Substitutions in a minibinder against a Prevotella lacticifex L,D-transpeptidase

Target, the L,D-transpeptidase catalytic domain protein: MKSVQQFAQKFGYNDDYYIICDFGCRSGLKRFYVYDLNDKERIMASYCMHGSGSGSTETRPQFSNKLGSNASSLGLYALTGIGSRSLRFSIRLQGLDRTNSNAHARGILIHSAGVVSRFNGENKYLPIDGRLSQGCFAIDYITLLRLMAMYKLHGRHKRILLWACYKS

Starting binder, 76 residues: MSREERIREGRRLAPILERFLRELGELSERQIRDLFSIVDFFVERGLLAPRAQLANVAALYDEDIYRRFRELLDRQ

Modelled complex:
Amino acid sequence: MKSVQQFAQKFGYNDDYYIICDFGCRSGLKRFYVYDLNDKERIMASYCMHGSGSGSTETRPQFSNKLGSNASSLGLYALTGIGSRSLRFSIRLQGLDRTNSNAHARGILIHSAGVVSRFNGENKYLPIDGRLSQGCFAIDYITLLRLMAMYKLHGRHKRILLWACYKS
Amino acid sequence: MSREERIREGRRLAPILERFLRELGELSERQIRDLFSIVDFFVERGLLAPRAQLANVAALYDEDIYRRFRELLDRQ
């Protein structure tokens, strides 16, 4: 967190809020979360589905930046806007590292999924019930709406950072 | 404006926005309830600033709602 806040300050990114998605946590834990960097407090948390090319919800995910892989990509992202041509309730992302440099070309977004929104932590893993993401961060619907609101209120001038990592 | 003052102002404005949205009739009951779980989240944390920023949350569904609510507040 200190190193991310210092990076944000140095390069003109948002230094009030920061998003972490730790794919080292099993899919049945809330592994997508938002920190308030001033209060040093987690203010939002969600389950997060990974890309279908990364493997099932019950395995350790594999990562890829390759077009067509449908895999999640590790690295730093910046939130760049709300909505895409095909999905109004979504947040657009730019990849900032070599490991996720194709994020824009791949159409990687934060969006919601019904299976994630219905999940209450009752199982060790998120269920696979049809369509996995193609590498996007699929979270619960209410957290998505809160994050979209946070973007409109606090993220338009200094872009909020998201770190997709594998630390647990 | 202090965080405490922002919380008080947000608590004052939230029911005004809710009445406005219900009278407008353009959002479903489910959409209004989901929206107000978000509004309450931001109000109680003092994350809303001038009174017009509350309308930005409502505008998640329709940008025109922002303009119309701003006009309502300006007439107050």

The site centred on the target's helical stretch from Tyr141 to His154, where hydrophobic side chains sit among Arg146 and Lys152, with a neighbouring strand carrying Ile43 and Met44. The binder covered it mainly with its second and third helices and the loop between them. All structures and binding outcomes here were computed rather than measured.

Trial 1. The predicted effect of Leu47Pro on binding, judged against the starting design, was a large reduction. The binder's Leu47, in that loop, had made a backbone hydrogen bond to target His154, and the variant could not be placed reliably. Proline lacks an amide hydrogen and restricts the backbone, either of which may have disturbed this contact.

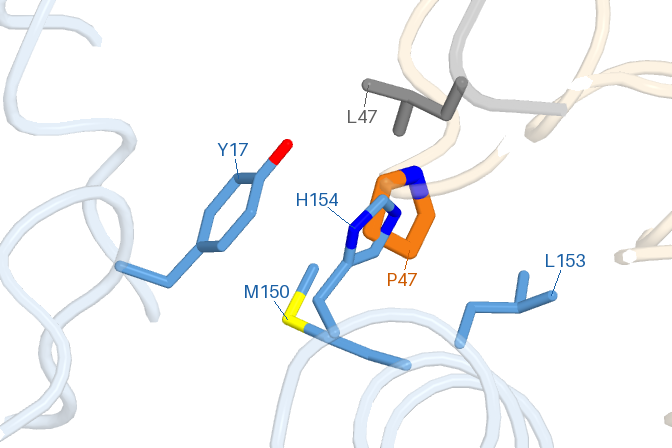
Leu47Pro overlaid on the earlier pose near target Leu153 and His154, with the old side chain gray, the new one orange and target residues blue. Throughout, dashed lines are the polar contacts of just the one model drawn; the description keeps to bonds found in a majority of the models.

Trial 2. The Phe41Val, Tyr61Val variant was predicted to bind far less tightly than the starting design, and had no dependable pose. The binder's Phe41 had rested on target Ile43, Met44 and Arg146, while its Tyr61 met Phe89 and hydrogen-bonded through the backbone to Arg88. Valine probably left gaps where the rings had been, though neither substitution was tested alone.

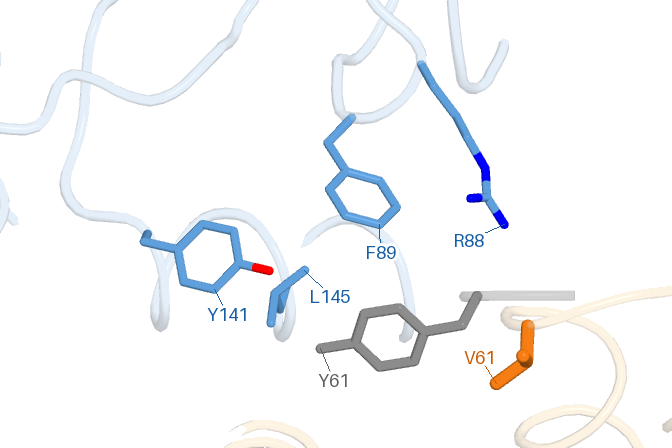
Tyr61Val overlaid on the earlier pose, with target Arg88, Phe89, Tyr141 and Leu145.

Trial 3. Arg45Leu with Val57Tyr made for a much worse binder in the prediction. The binder's Arg45 had only grazed target Ile43, and its Val57 lay against Leu153. No convincing complex emerged. Tyrosine may have crowded the space that valine filled, but losing the arginine could also have mattered.

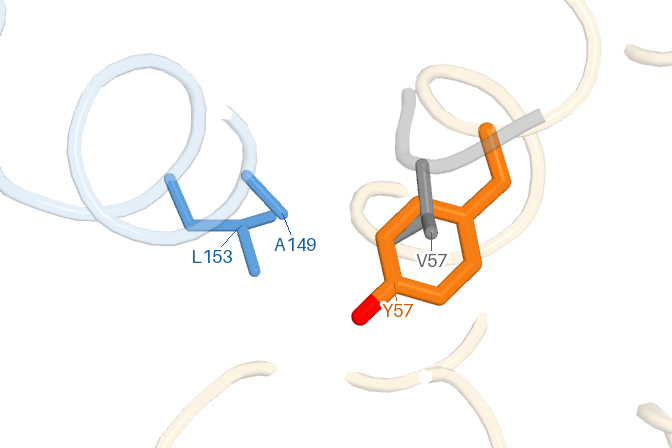
Val57Tyr overlaid on the earlier pose, with target Ala149 and Leu153.

Trial 4. Asp34Ser left the binder's modelled hold on the target looser than the starting design's. Asp34, in the second helix, had leaned on target Ile142, and the serine version's placement was uncertain. Serine may have been too short to keep that contact.

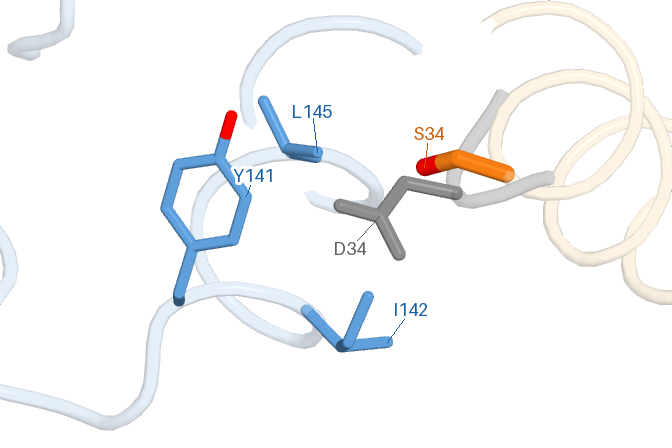
Asp34Ser with target Tyr141, Ile142 and Leu145.

Trial 5. Predicted binding rose sharply with Leu47Arg, and this became the best design so far. Where leucine had offered a backbone hydrogen bond, arginine formed salt bridges with target Asp36 and Asp39. The binder's Arg45 also gained salt bridges to target Asp36, Asp39 and Glu41. Matching this acidic patch with positive charge probably explained the gain.

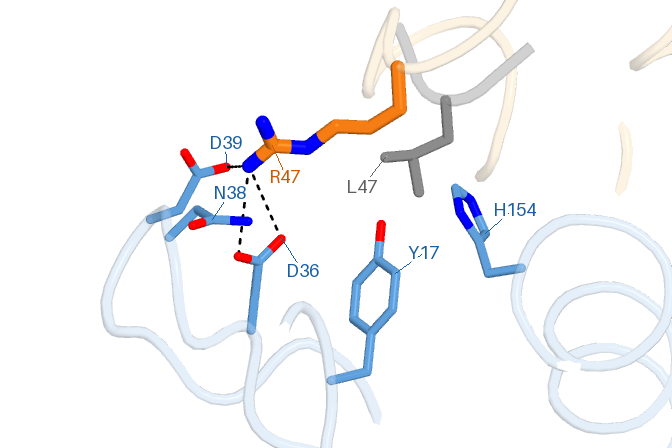
Leu47Arg with target Tyr17, Asp36, Asn38, Asp39 and His154.

Trial 6. The computed effect of Asn56Glu, judged against the best design so far, was a reduction in binding. Asn56, in the third helix, had touched target Leu153 and hydrogen-bonded to Arg156. Glutamate shifted onto Lys152 and formed salt bridges with it and Arg156. Exposed charge pairs often barely repay the cost of shedding water, so they may not have offset the lost Leu153 contact.

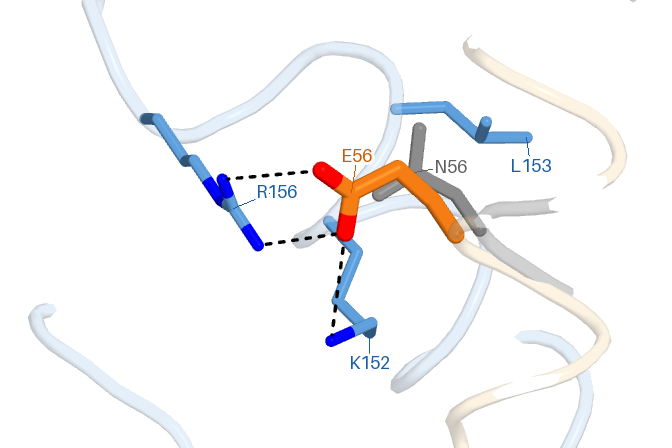
Asn56Glu with target Lys152, Leu153 and Arg156.

Trial 7. The variant combining Asn56Glu and Asp74Glu was predicted to bind less tightly than the best design so far. Glu56 made the same exchange of contacts, and binder position 74 had no lasting contact with either side chain. The binder's Tyr61 also lost a hydrogen bond to target Tyr141.

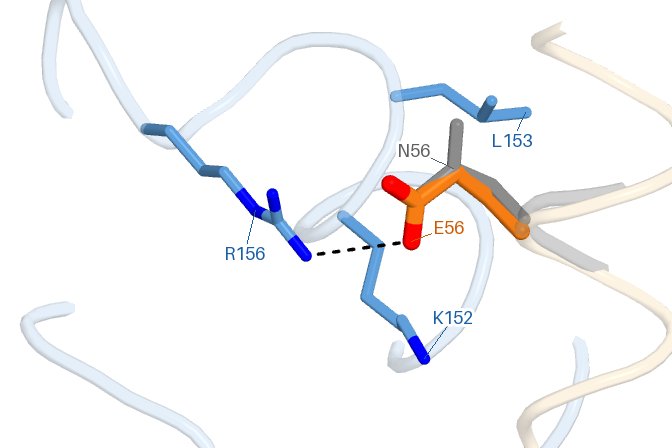
Asn56Glu in this variant, with target Lys152, Leu153 and Arg156.

Trial 8. Asp62Ser made for a far worse predicted binder. Both side chains only brushed target Arg88, so the contacts did not explain the loss. Aspartate may have steadied the binder's own loop or attracted the arginine from a distance.

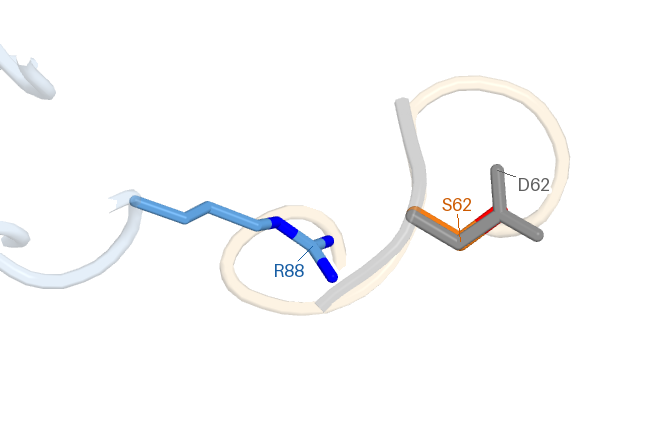
Asp62Ser with target Arg88.

Trial 9. Glu63His left the modelled hold much looser than that of the best design so far. Glu63, in the fourth helix, had formed a salt bridge with target Lys152, while histidine found no steady partner. A mostly neutral ring was probably a poor replacement for that negative charge.

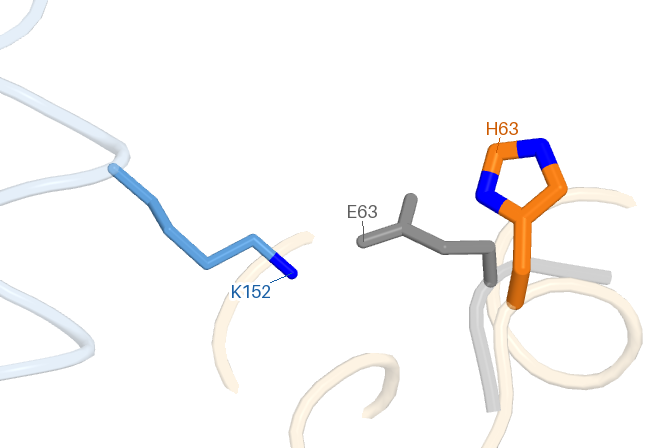
Glu63His with target Lys152.

Trial 10. Predicted binding dropped steeply given Arg3Gln, Ile38Phe and Leu48Ile, and no trustworthy pose remained. The binder's Arg3 had paired with target Asp39, its Ile38 had lain on Leu145 and Arg146, and its Leu48 on Leu153 and His154. Lost charge, added bulk or altered branching could each have been responsible.

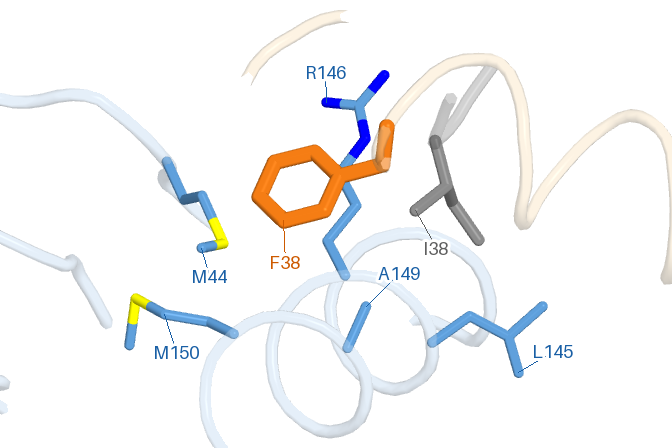
Ile38Phe with target Met44, Leu145, Arg146, Ala149 and Met150.

Trial 11. The expected effect of Ile38Ser, Arg47Ile and Leu60Met together was a large reduction in binding, with the pose unresolved. Isoleucine could not replace Arg47's salt bridges to target Asp36 and Asp39, a likely contributor. However, serine also shrank the side chain facing target Leu145, and methionine altered the one on Met148 and Ala149.

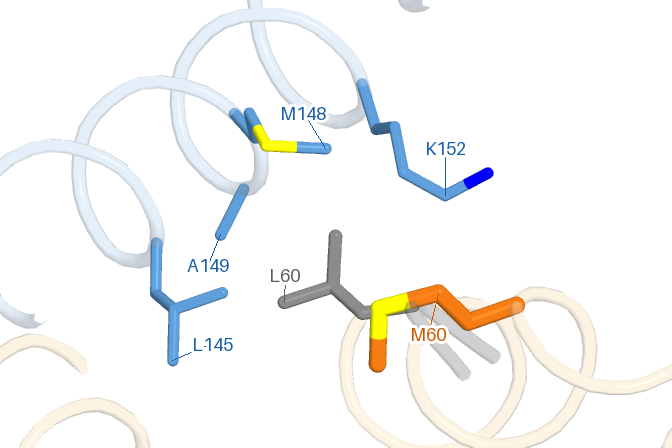
Leu60Met overlaid on the earlier pose, with target Leu145, Met148, Ala149 and Lys152.

Trial 12. The Phe41Tyr, Arg45Asp variant was predicted to bind far less tightly than the best design so far, and its position was unclear. Aspartate put negative charge where Arg45 had paired with target Asp36, Asp39 and Glu41, probably causing repulsion. Tyrosine added a hydroxyl to the ring facing target Ile43 and Met44, with unknown effect.

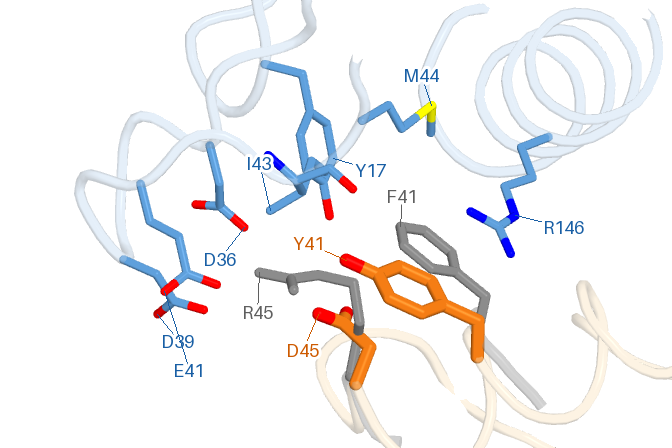
Phe41Tyr and Arg45Asp overlaid on the earlier pose, with target Asp36, Asp39, Glu41, Ile43, Met44 and Arg146.

Trial 13. Phe41Tyr, Arg45Glu and Leu60Ile made for a much worse computed binder, again without a reliable pose. A longer acid facing the target's acidic patch fared poorly too, consistent with repulsion. Still, both reversals came with Tyr41, and isoleucine here also reshaped the side chain on target Met148 and Ala149.

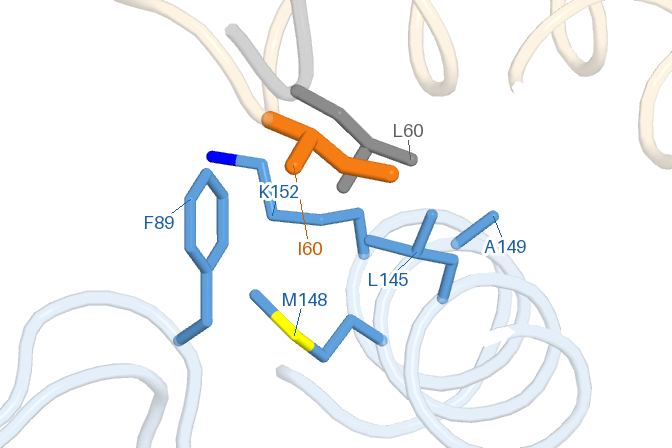
Leu60Ile with target Phe89, Leu145, Met148, Ala149 and Lys152.

Trial 14. Leu24Asp, Ile38Thr and Asn56Glu left the predicted hold tighter, and all were carried forward. Binder position 24 stayed off the target. Thr38 kept the contact with target Arg146 but gave up Leu145, while Glu56 paired with Lys152 and Arg156 and this time retained Leu153. The binder's Asp34 also reached target Tyr141, and its Ser37 hydrogen-bonded to Arg146. Since Asn56Glu alone had lowered predicted binding, its companions apparently mattered, perhaps by letting the helices settle differently.

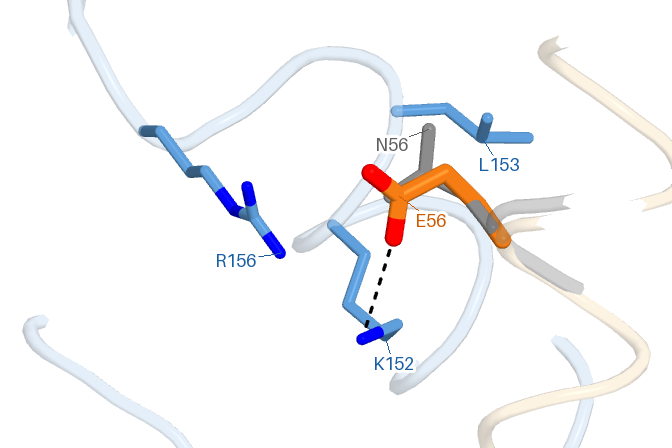
Asn56Glu with nearby target residues Lys152, Leu153 and Arg156.

Trial 15. Predicted binding fell sharply with Asp34Trp. Aspartate had sat against target Tyr141 and Ile142, and the tryptophan variant could not be placed with confidence. With serine also unfavourable, this position seemed to need aspartate's size, its charge, or both.

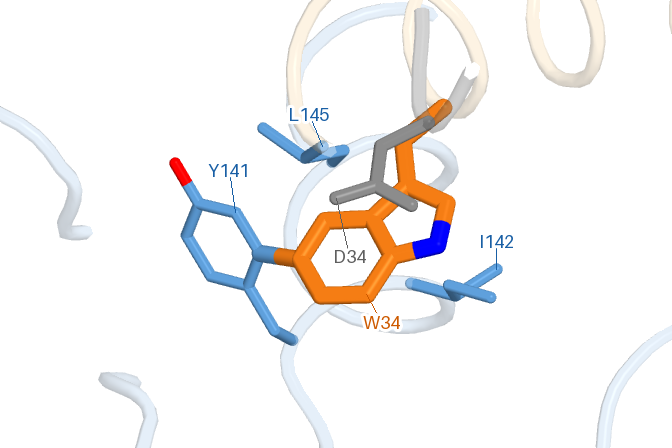
Asp34Trp with target Tyr141, Ile142 and Leu145.

Trial 16. The predicted effect of Phe36Met with Pro50Thr was an improvement in binding, and both were kept. Neither binder position held a steady target contact before or after. Elsewhere, the binder's Thr38 picked up target Leu145 and its Val57 picked up Ala149, while its Tyr61 lost the backbone bond to Arg88. The benefit was presumably indirect, through the binder's own shape.

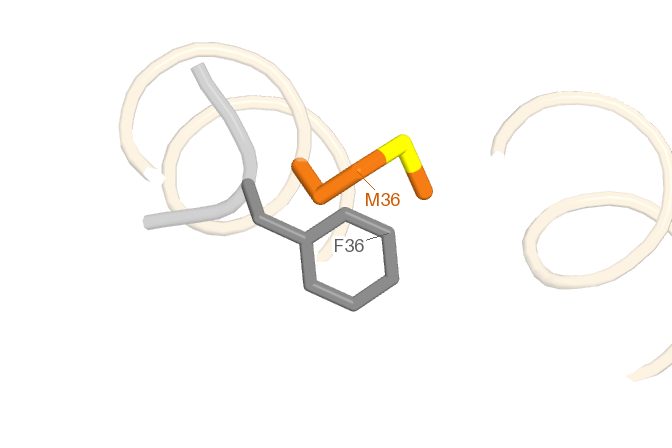
Phe36Met, with no target residue close enough to be drawn.

Trial 17. The Ile16Leu, Asp40Arg, Ile65Thr variant was predicted to bind about as tightly as the best design so far, and was not adopted. None of these binder positions engaged the target steadily. Tyr61 regained its backbone bond to target Arg88 without evident benefit.

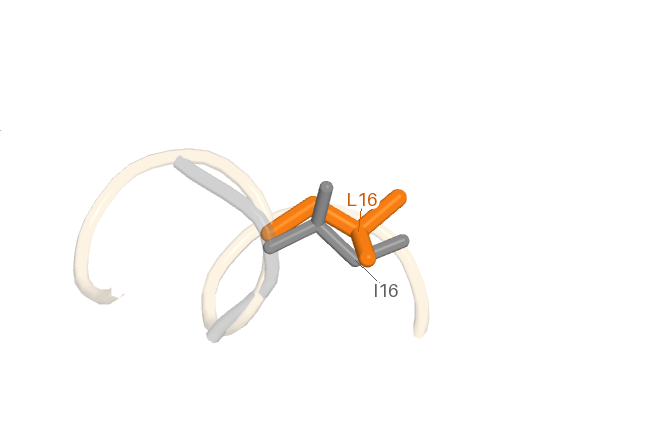
Ile16Leu, with no target residue near enough to be drawn.

The overall best came from trial 16 and carried Leu24Asp, Phe36Met, Ile38Thr, Leu47Arg, Pro50Thr and Asn56Glu. It had a confidently modelled interface and was predicted to bind far better than the starting design.

Final binder: MSREERIREGRRLAPILERFLREDGELSERQIRDLMSTVDFFVERGRLATRAQLAEVAALYDEDIYRRFRELLDRQ

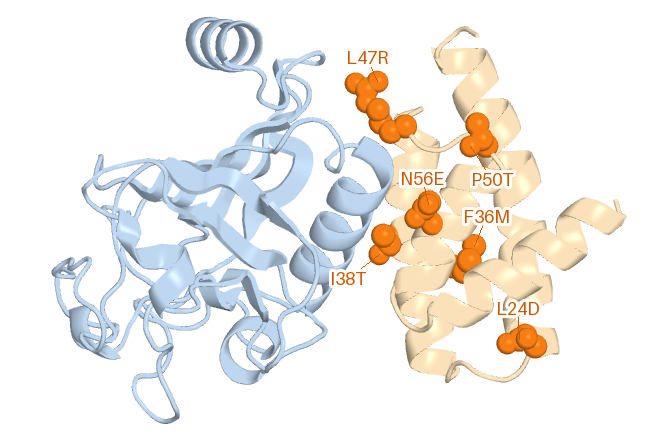
The whole final complex, with the target pale blue, the binder pale orange and side chains that differ from the start as orange spheres.

For this target, the predictions favoured a hydrophobic centre flanked by complementary charges. In the centre, the binder's Phe41 covered target Ile43 and Met44, its Phe42 covered Ala149, Met150 and Leu153, and its Leu48, Val57 and Leu60 lined the same target helix. Binder Tyr61 met target Phe89, Tyr141 and Leu145. Evidence for these side chains came from modelled contacts and combined substitutions, so individual requirements remained uncertain.

On one flank, the predictions favoured arginines at binder positions 3, 45 and 47, facing the target's Asp36, Asp39 and Glu41 patch, with the clearest support for Arg47. On the other, they favoured binder Glu63 opposite target Lys152. Binder Asp34 and Asp62 were worth keeping, while Thr38 and Glu56 were favoured only as part of a combination. The changes to avoid were proline at binder position 47, serine or tryptophan at 34, removal of the acids at 62 or 63 and, less certainly, acids at 45 or large size changes in the centre.